Substitutions in an antibody Fv against an Oceanospirillales HPt domain

The starting design was an antibody Fv modelled against a mostly helical patch of an HPt domain-containing protein from Oceanospirillales.

Target: MLEEIMEDEFPELIQVYIADSDPRIKALQQALDAKDCTELRHISHSFKGASGNIAALPLADLCFKLEEEARNDSLENITSLISRIDNEYQSVRSILLSLVS

Starting Fv: VH: DVQLQESGPSLVKPSQTLSLTCSVTGDSITDGFWSWIRKFPGNRLEYMGYVSISGITFYNPSLKSRISITRDTSKNQYYLDLNSVTTEDTATYYCANGPGQYWGQGTLVTVSA VL: DIVLTQSPATLSVTPGNSVSLSCRASQSVSDFLHWYQQKSHESPRLLIKFASESVSGIPSRFSGSGSGTDFTLSINSVETEDFGMYFCQQFATFPVTFGGGTKLEIK

Predicted complex (target, then binder):
Amino acid sequence: MLEEIMEDEFPELIQVYIADSDPRIKALQQALDAKDCTELRHISHSFKGASGNIAALPLADLCFKLEEEARNDSLENITSLISRIDNEYQSVRSILLSLVS
Amino acid sequence: DVQLQESGPSLVKPSQTLSLTCSVTGDSITDGFWSWIRKFPGNRLEYMGYVSISGITFYNPSLKSRISITRDTSKNQYYLDLNSVTTEDTATYYCANGPGQYWGQGTLVTVSA
Amino acid sequence: DIVLTQSPATLSVTPGNSVSLSCRASQSVSDFLHWYQQKSHESPRLLIKFASESVSGIPSRFSGSGSGTDFTLSINSVETEDFGMYFCQQFATFPVTFGGGTKLEIK
Repeated sequence: MLEEIMEDEFPELIQVYIADSDPRIKALQQALDAKDCTELRHISHSFKGASGNIAALPLADLCFKLEEEARNDSLENITSLISRIDNEYQSVRSILLSLVS
Repeated sequence: DVQLQESGPSLVKPSQTLSLTCSVTGDSITDGFWSWIRKFPGNRLEYMGYVSISGITFYNPSLKSRISITRDTSKNQYYLDLNSVTTEDTATYYCANGPGQYWGQGTLVTVSA
Repeated sequence: DIVLTQSPATLSVTPGNSVSLSCRASQSVSDFLHWYQQKSHESPRLLIKFASESVSGIPSRFSGSGSGTDFTLSINSVETEDFGMYFCQQFATFPVTFGGGTKLEIK
């Protein structure tokens, strides 16, 4: 499915997505450690958009959920939500790498 | 608050192109992904496709040869073109944010000779 | 495509009673499933996200459960305003798909 959409630019799109998103996982944890809801919101917003660009819809919607939690200053479940985002990202990352190998 | 509104013709003849506009207020269409969803008579929903924050499109394979989703960021609008329609394309068409966080009011399009 | 099978197709209930609506996926969708309500002459509205998460502005009598392939929407003490259509939607795998719906009607 994803391969068919962007054949000529697909490896470059994947490489950019991973290069941008690996740091996003670390930045989310750092923002949580600092209890920085503004930074959590900004990172999750960016991650949501990037994930939609590659049809990673579960990840995009998890990022939307994090964005809403951070907008409301609701820190209670954000630790587990970032863990879910990390797990889903690793799954997406693995699939994307297999498509360009 | 995000609001979406569909506009376009309510009657289209077979073999023609169905063209709809979604006007978005309360958010920029560059800040999320924007979908077209339709509901057939008999209450069956079909997710038609979306346009991403970067303008990349993803279409339901059932429609891929006939569907085009485009946008005009200066008007904060996105569009549906569905080519070569038949009476089986008669449905209520909705624009939506993401998988369905926000929905437009819906517009009934009838395909009839 | 992932097929979502909703049952029953129609559920008749007396207001005040509790009901459960079923959605079954043809393969695992984890908890990447949303529930929508659509009343007559209205657009669908998001009711439950991620199988079980509440949505702001939705009455607490609505709850969801399940993961993988089997999902349940529960309505405790149905009110007359709850009658209408209910749809499940998976977004684990593109294309996004919907169940065929359950009509909740007055007995």

All structures and binding outcomes here were computed, and none was measured. Numbering is sequential along each chain, and residues not marked heavy or light belong to the target.

Heavy CDR-H2 lay across Gly49, Gly52 and Asn53, while light-chain aromatics covered Pro58, Asp61 and Leu62. Heavy Gln101 and light His34 hydrogen-bonded to Asp61, and salt bridges joined light Asp31 to Arg84 and light Glu53 to Lys65. Each trial was compared with the parent, meaning the best design so far.

1. Light F91S+F94A changed two CDR-L3 rings, the first resting on Pro58 and Asp61, the second on Met1. For this variant, predicted binding was worse. The serine hydrogen-bonded to Asp61, but the alanine made no steady contact, and Asp61 lost both original hydrogen bonds. One new polar contact probably could not replace the lost packing and bonds.

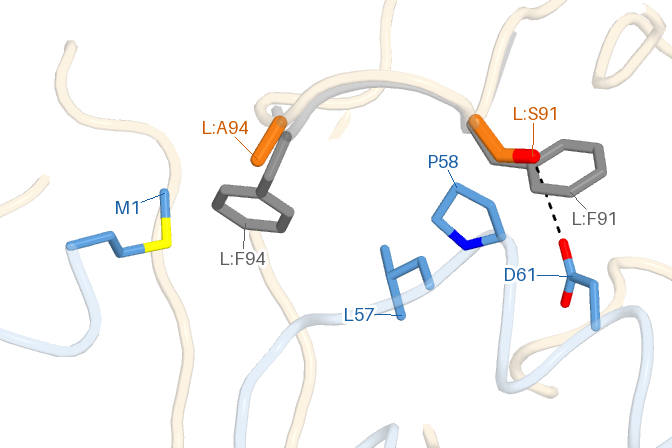
Light F91S+F94A near Met1, Pro58 and Asp61, with old side chains gray, new ones orange and target residues blue. Throughout, dashed lines are the polar contacts of just the one model drawn; the description keeps to bonds found in a majority of the models.

2. Heavy F58I+Q101E came with light S30N+A92R. Heavy Phe58 had covered Leu2, Ile5 and Asn53 through Ala55, and heavy Gln101 had met Asp61 and Phe64. Light Ala92 had grazed Pro58, while light Ser30 had no steady contact. Under these substitutions, predicted affinity fell sharply. No reliable pose emerged, so contacts could not explain the drop.

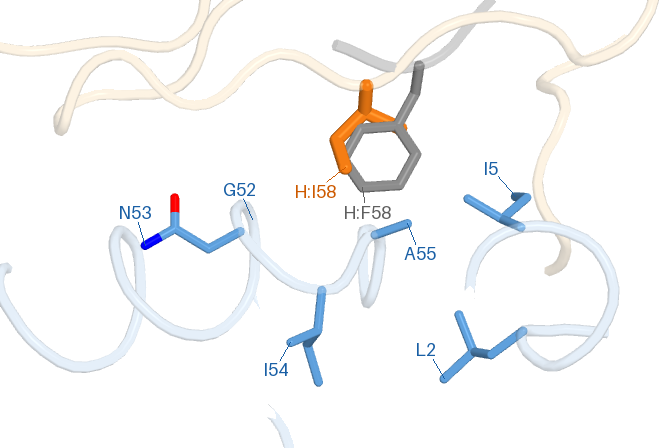
Heavy F58I beside Leu2, Ile5 and Asn53.

3. Light D31N removed the charge from the CDR-L1 partner of Arg84. It left the predicted hold on the target far looser than the parent's, with no trustworthy pose. Asparagine is nearly the same size as aspartate, so the salt bridge was the likely loss.

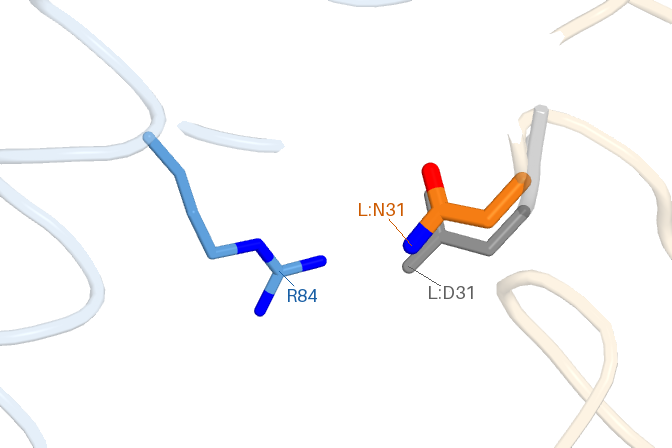
Light D31N opposite Arg84.

4. Light D31Y put an aromatic ring in place of that same aspartate. Introduced into the parent, it produced a predicted loss in binding. The tyrosine hydrogen-bonded to Arg84 and lay against it, light Glu53 picked up a bridge to Arg84, and light Lys49 came close to the like-charged Lys65. The new contacts apparently made up for the acid only partly.

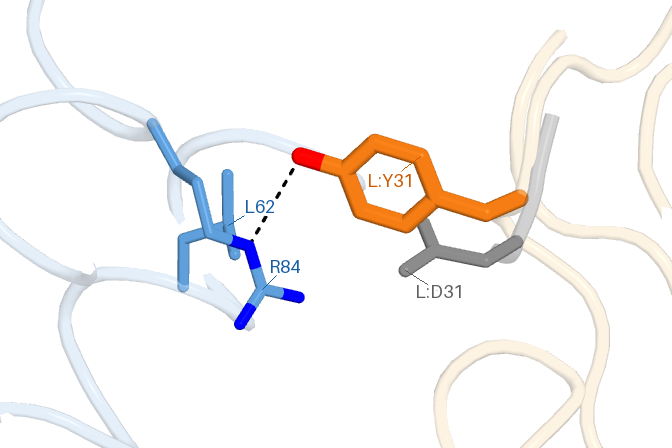
Light D31Y with Leu62 and Arg84.

5. Heavy Q101L and light F32N replaced a hydrogen-bond partner of Asp61 and a CDR-L1 ring lying on Pro58 and Glu88. This variant was predicted to bind far worse. Its placement was too uncertain to read, and either the missing bond or the missing ring could have been responsible.

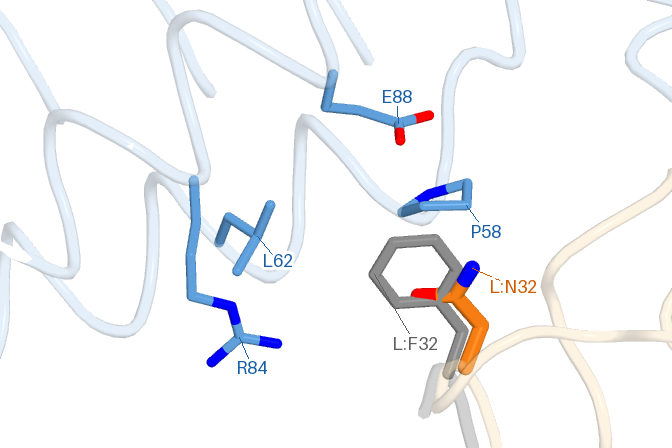
Light F32N near Pro58, Leu62 and Glu88.

6. Light F50Q exchanged the CDR-L2 ring on Asp61 and Leu62 for an amide. Under F50Q, predicted affinity stayed about level, and the parent was kept. The glutamine hydrogen-bonded to Asp61, while heavy Gln101 stopped doing so and the substituted position lost Leu62. Gains and losses seemed to cancel.

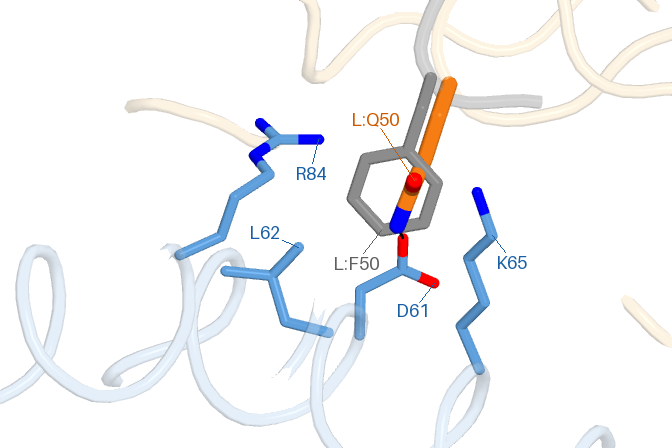
Light F50Q beside Asp61, Leu62 and Lys65.

7. Heavy Y50F with light F32G removed a hydroxyl bonded to the Gly52 backbone, along with the ring on Pro58 and Glu88. The pair left the modelled hold far looser, without a dependable pose. Both removals were plausible causes, since phenylalanine cannot make that bond and glycine offers no side chain for packing.

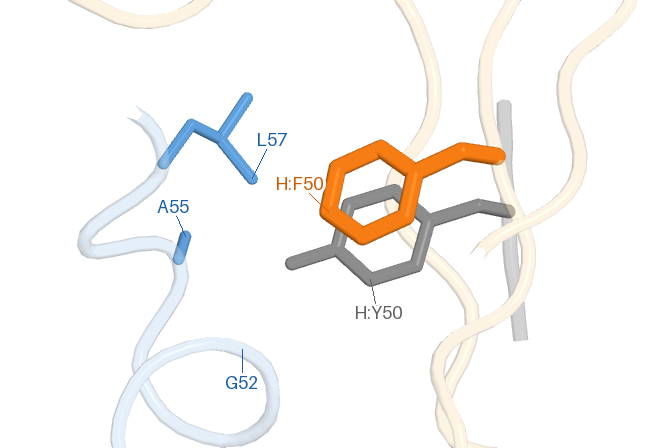
Heavy Y50F near Gly52, Ala55 and Leu57.

8. Heavy T57A+P99W came with light A92R. Heavy Thr57 had brushed Ile5, heavy Pro99 in CDR-H3 had rested on Asp61, and light Ala92 had brushed Pro58. Together they produced a predicted gain in binding and became the parent. The tryptophan spread over Lys48, Ala60, Asp61 and Phe64, the arginine lay on Pro58 and bridged to Glu88, and the alanine made no steady contact. Broader packing and the added charge pair probably outweighed heavy Gln101 losing its bond to Asp61.

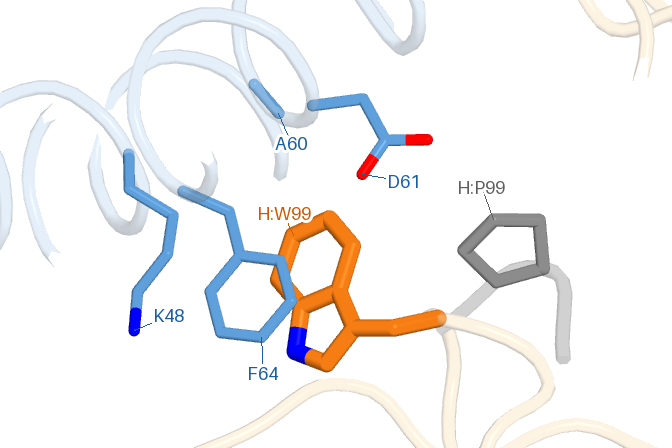
Heavy P99W against Lys48, Ala60, Asp61 and Phe64.

9. Heavy F33L+I53P+S54P+F58R altered CDR-H1 and CDR-H2. Heavy Phe33 had covered Lys48, Gly49, Gly52 and Ala60, heavy Ile53 had touched Gly49, heavy Ser54 had bonded to Asn53, and heavy Phe58 had covered Ile5 and Asn53 through Ala55. Predicted binding was far worse, with no credible pose. Consecutive prolines may have distorted the loop, though two rings also disappeared.

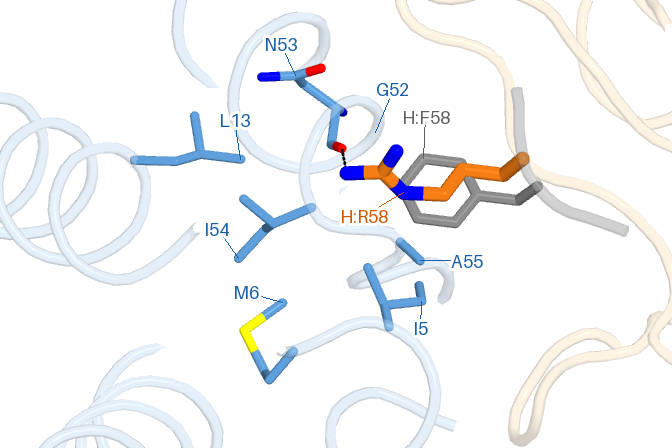
Heavy F58R near Ile5, Asn53 and Ala55.

10. Heavy Y50R+W99Y with light H34R changed the tyrosine on Gly52 and Leu57, the tryptophan spanning Lys48 to Phe64, and a histidine bonded to Asp61. Computed affinity dropped steeply, and the model settled on no clear pose. Two long, charged side chains may have been hard to bury near the middle of the interface.

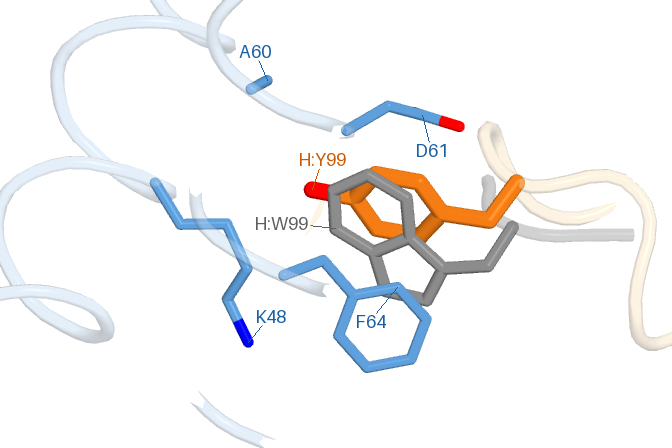
Heavy W99Y with Lys48, Asp61 and Phe64.

11. Heavy I53T+F58A with light F32W shrank the residues on Gly49 and on the Ile5 patch, and enlarged the ring now on Pro58 and Leu62. The predicted hold became far looser, and the pose was unreliable. Lost heavy-chain packing or light-chain crowding could each have contributed.

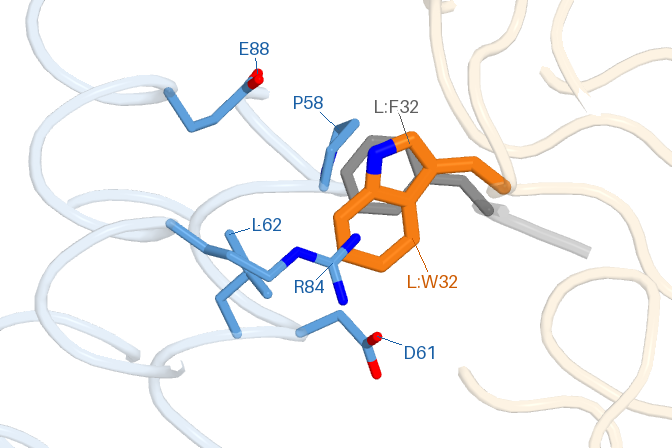
Light F32W near Pro58, Leu62 and Arg84.

12. Heavy I53M+F58I revisited the isoleucine on Gly49 and the phenylalanine on Ile5 and Asn53 through Ala55. The pair produced a gain in predicted binding and was carried forward. The methionine reached His45, Lys48 and Gly49, the new isoleucine kept only Ile5, and heavy Phe33 regained Leu57. Methionine's flexible reach along the helix may have helped, but neither substitution was tested alone.

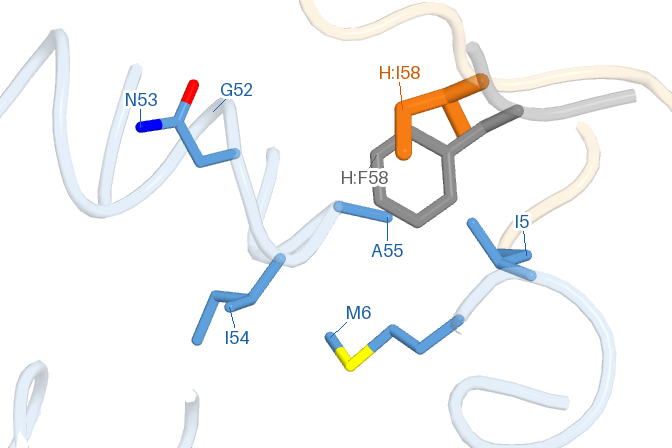
Heavy F58I beside Ile5, Asn53 and Ala55.

13. Heavy D31T+S54L came with light F32W. Heavy Asp31 had skimmed His45 and Lys48, heavy Ser54 had bonded to Asn53, and light Phe32 had covered Pro58 and Leu62. This variant was predicted to bind far worse. The threonine only grazed Lys48, the tryptophan kept the old ring's partners, and the leucine met Asn53 without a hydrogen bond. Heavy Phe33 lost Lys48 and Ala60, and heavy Met53 lost Gly49, suggesting a poorer heavy-chain fit.

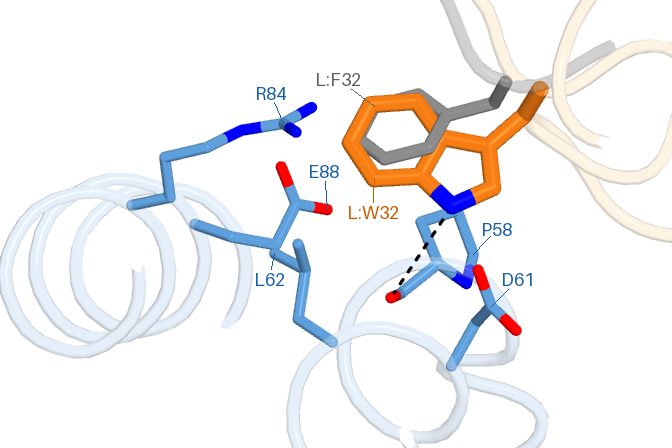
Light F32W with Pro58 and Leu62.

14. Heavy I56Q accompanied light H34F+F91V+V96R. Heavy Ile56 had rested on Asn53 and light Phe91 on Pro58 and Asp61, while light His34 and light Val96 had grazed Asp61 and Leu57, respectively. Predicted affinity moved downward. The arginine lay on Leu57 and bridged to Asp61, but the other three made faint contact at most, and heavy Phe33 lost Lys48, Gly52 and Ala60. The bridge apparently did not repay that packing.

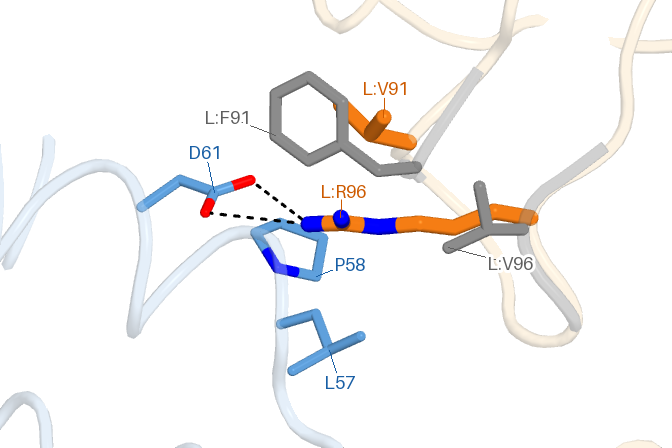
Light F91V+V96R around Leu57, Pro58 and Asp61.

15. Light V96F enlarged the CDR-L3 residue that only skimmed Leu57. It left the predicted hold far looser. The ring did settle on Leu57, but heavy Tyr50 lost its packing on Gly52, heavy Gln101 left Phe64, and light Arg92 left Pro58. The extra bulk probably pushed other residues out of position.

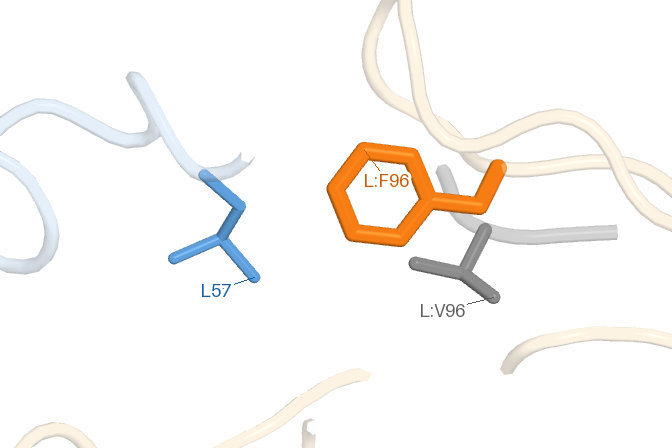
Light V96F next to Leu57.

16. Heavy W99R replaced the tryptophan covering Lys48, Ala60, Asp61 and Phe64. It produced a predicted gain in binding and became the parent. The arginine kept only Phe64, so the contacts did not explain the gain. A positive charge near Asp61 may have helped, although no salt bridge appeared.

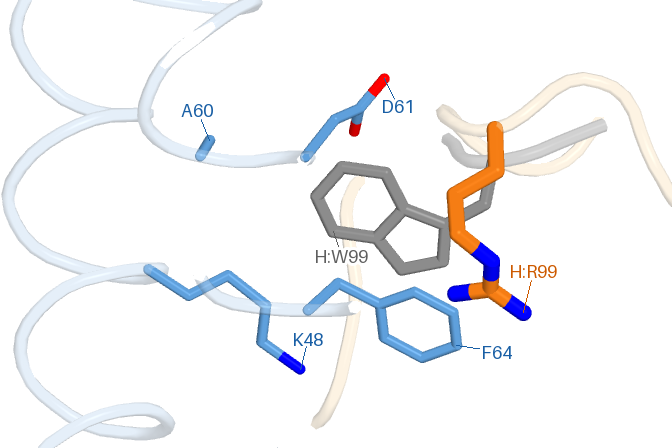
Heavy W99R near Lys48, Asp61 and Phe64.

17. Heavy I56K came with light F32Y+E53R+R92H. Heavy Ile56 had touched Asn53, light Phe32 had covered Pro58 and Leu62, light Glu53 had bridged to Lys65, and light Arg92 had met Pro58 and bridged to Glu88. Predicted binding was far worse, with no convincing pose. Both bridges were probably disrupted, with one acid becoming a like charge facing Lys65.

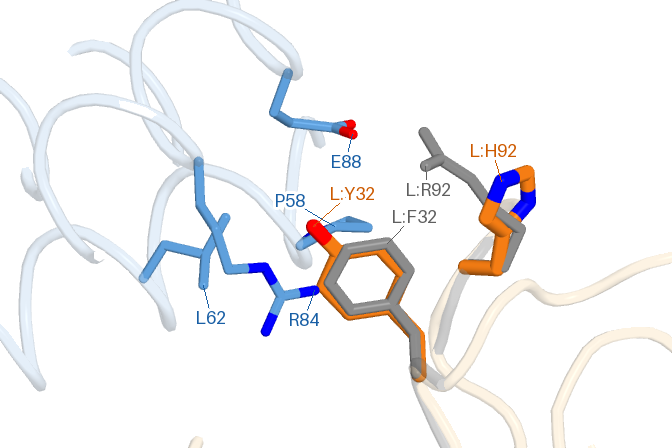
Light F32Y+R92H laid onto the parent's pose, near Pro58, Leu62 and Glu88.

18. Heavy G32D+G98S+Q101E with light S30N changed four residues that had no steady target contact. Under them, predicted affinity moved upward, and all were kept. The glutamate just brushed Phe64 and the others stayed clear, while heavy Arg99 gained Asp61 and light Arg92 lost Pro58. The effect may have been indirect, perhaps through stiffer loops after two glycines were replaced.

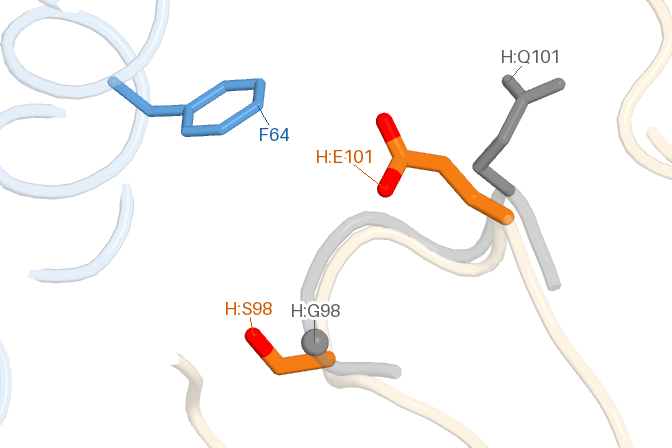
Heavy G98S+Q101E near Phe64.

The best design was the trial 18 variant, carrying heavy G32D+I53M+T57A+F58I+G98S+P99R+Q101E and light S30N+A92R. It was predicted to bind far better than the start, with a confidently modelled interface. It contained all four substitutions from trial 2, which showed how much their predicted effect depended on the surrounding sequence.

Final Fv: VH: DVQLQESGPSLVKPSQTLSLTCSVTGDSITDDFWSWIRKFPGNRLEYMGYVSMSGIAIYNPSLKSRISITRDTSKNQYYLDLNSVTTEDTATYYCANSRGEYWGQGTLVTVSA VL: DIVLTQSPATLSVTPGNSVSLSCRASQSVNDFLHWYQQKSHESPRLLIKFASESVSGIPSRFSGSGSGTDFTLSINSVETEDFGMYFCQQFRTFPVTFGGGTKLEIK

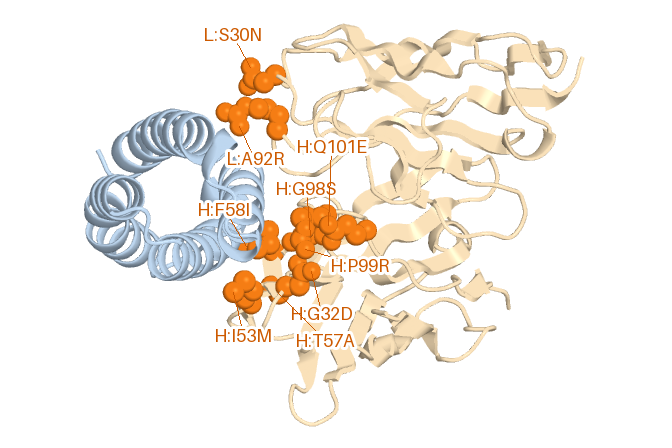
The final complex, with the target pale blue, the binder pale orange and side chains that differ from the start as orange spheres.

Overall, the predictions favored aromatic cover of the surface from Gly49 to Leu62, supplied by heavy Phe33 and Tyr50 and light Phe32 and Phe91, with light Phe94 reaching toward Met1. Small hydroxyl side chains at heavy 52 and 54 suited Asn53, and methionine at heavy 53 fitted along His45, Lys48 and Gly49. Arginine outperformed tryptophan at heavy 99, beside Phe64. Complementary charges completed the interface: light Asp31 for Arg84, light Glu53 for Lys65 and light Arg92 for Glu88.

The clearest things to avoid, each tested alone, were removing the acid at light 31 and putting a bulky ring at light 96. Every variant that altered light Phe32, light Phe91, heavy Tyr50 or heavy Ser54 also had weaker predicted binding, though always alongside other substitutions. Light 50 tolerated glutamine, and heavy 58 accepted isoleucine when paired with heavy Met53.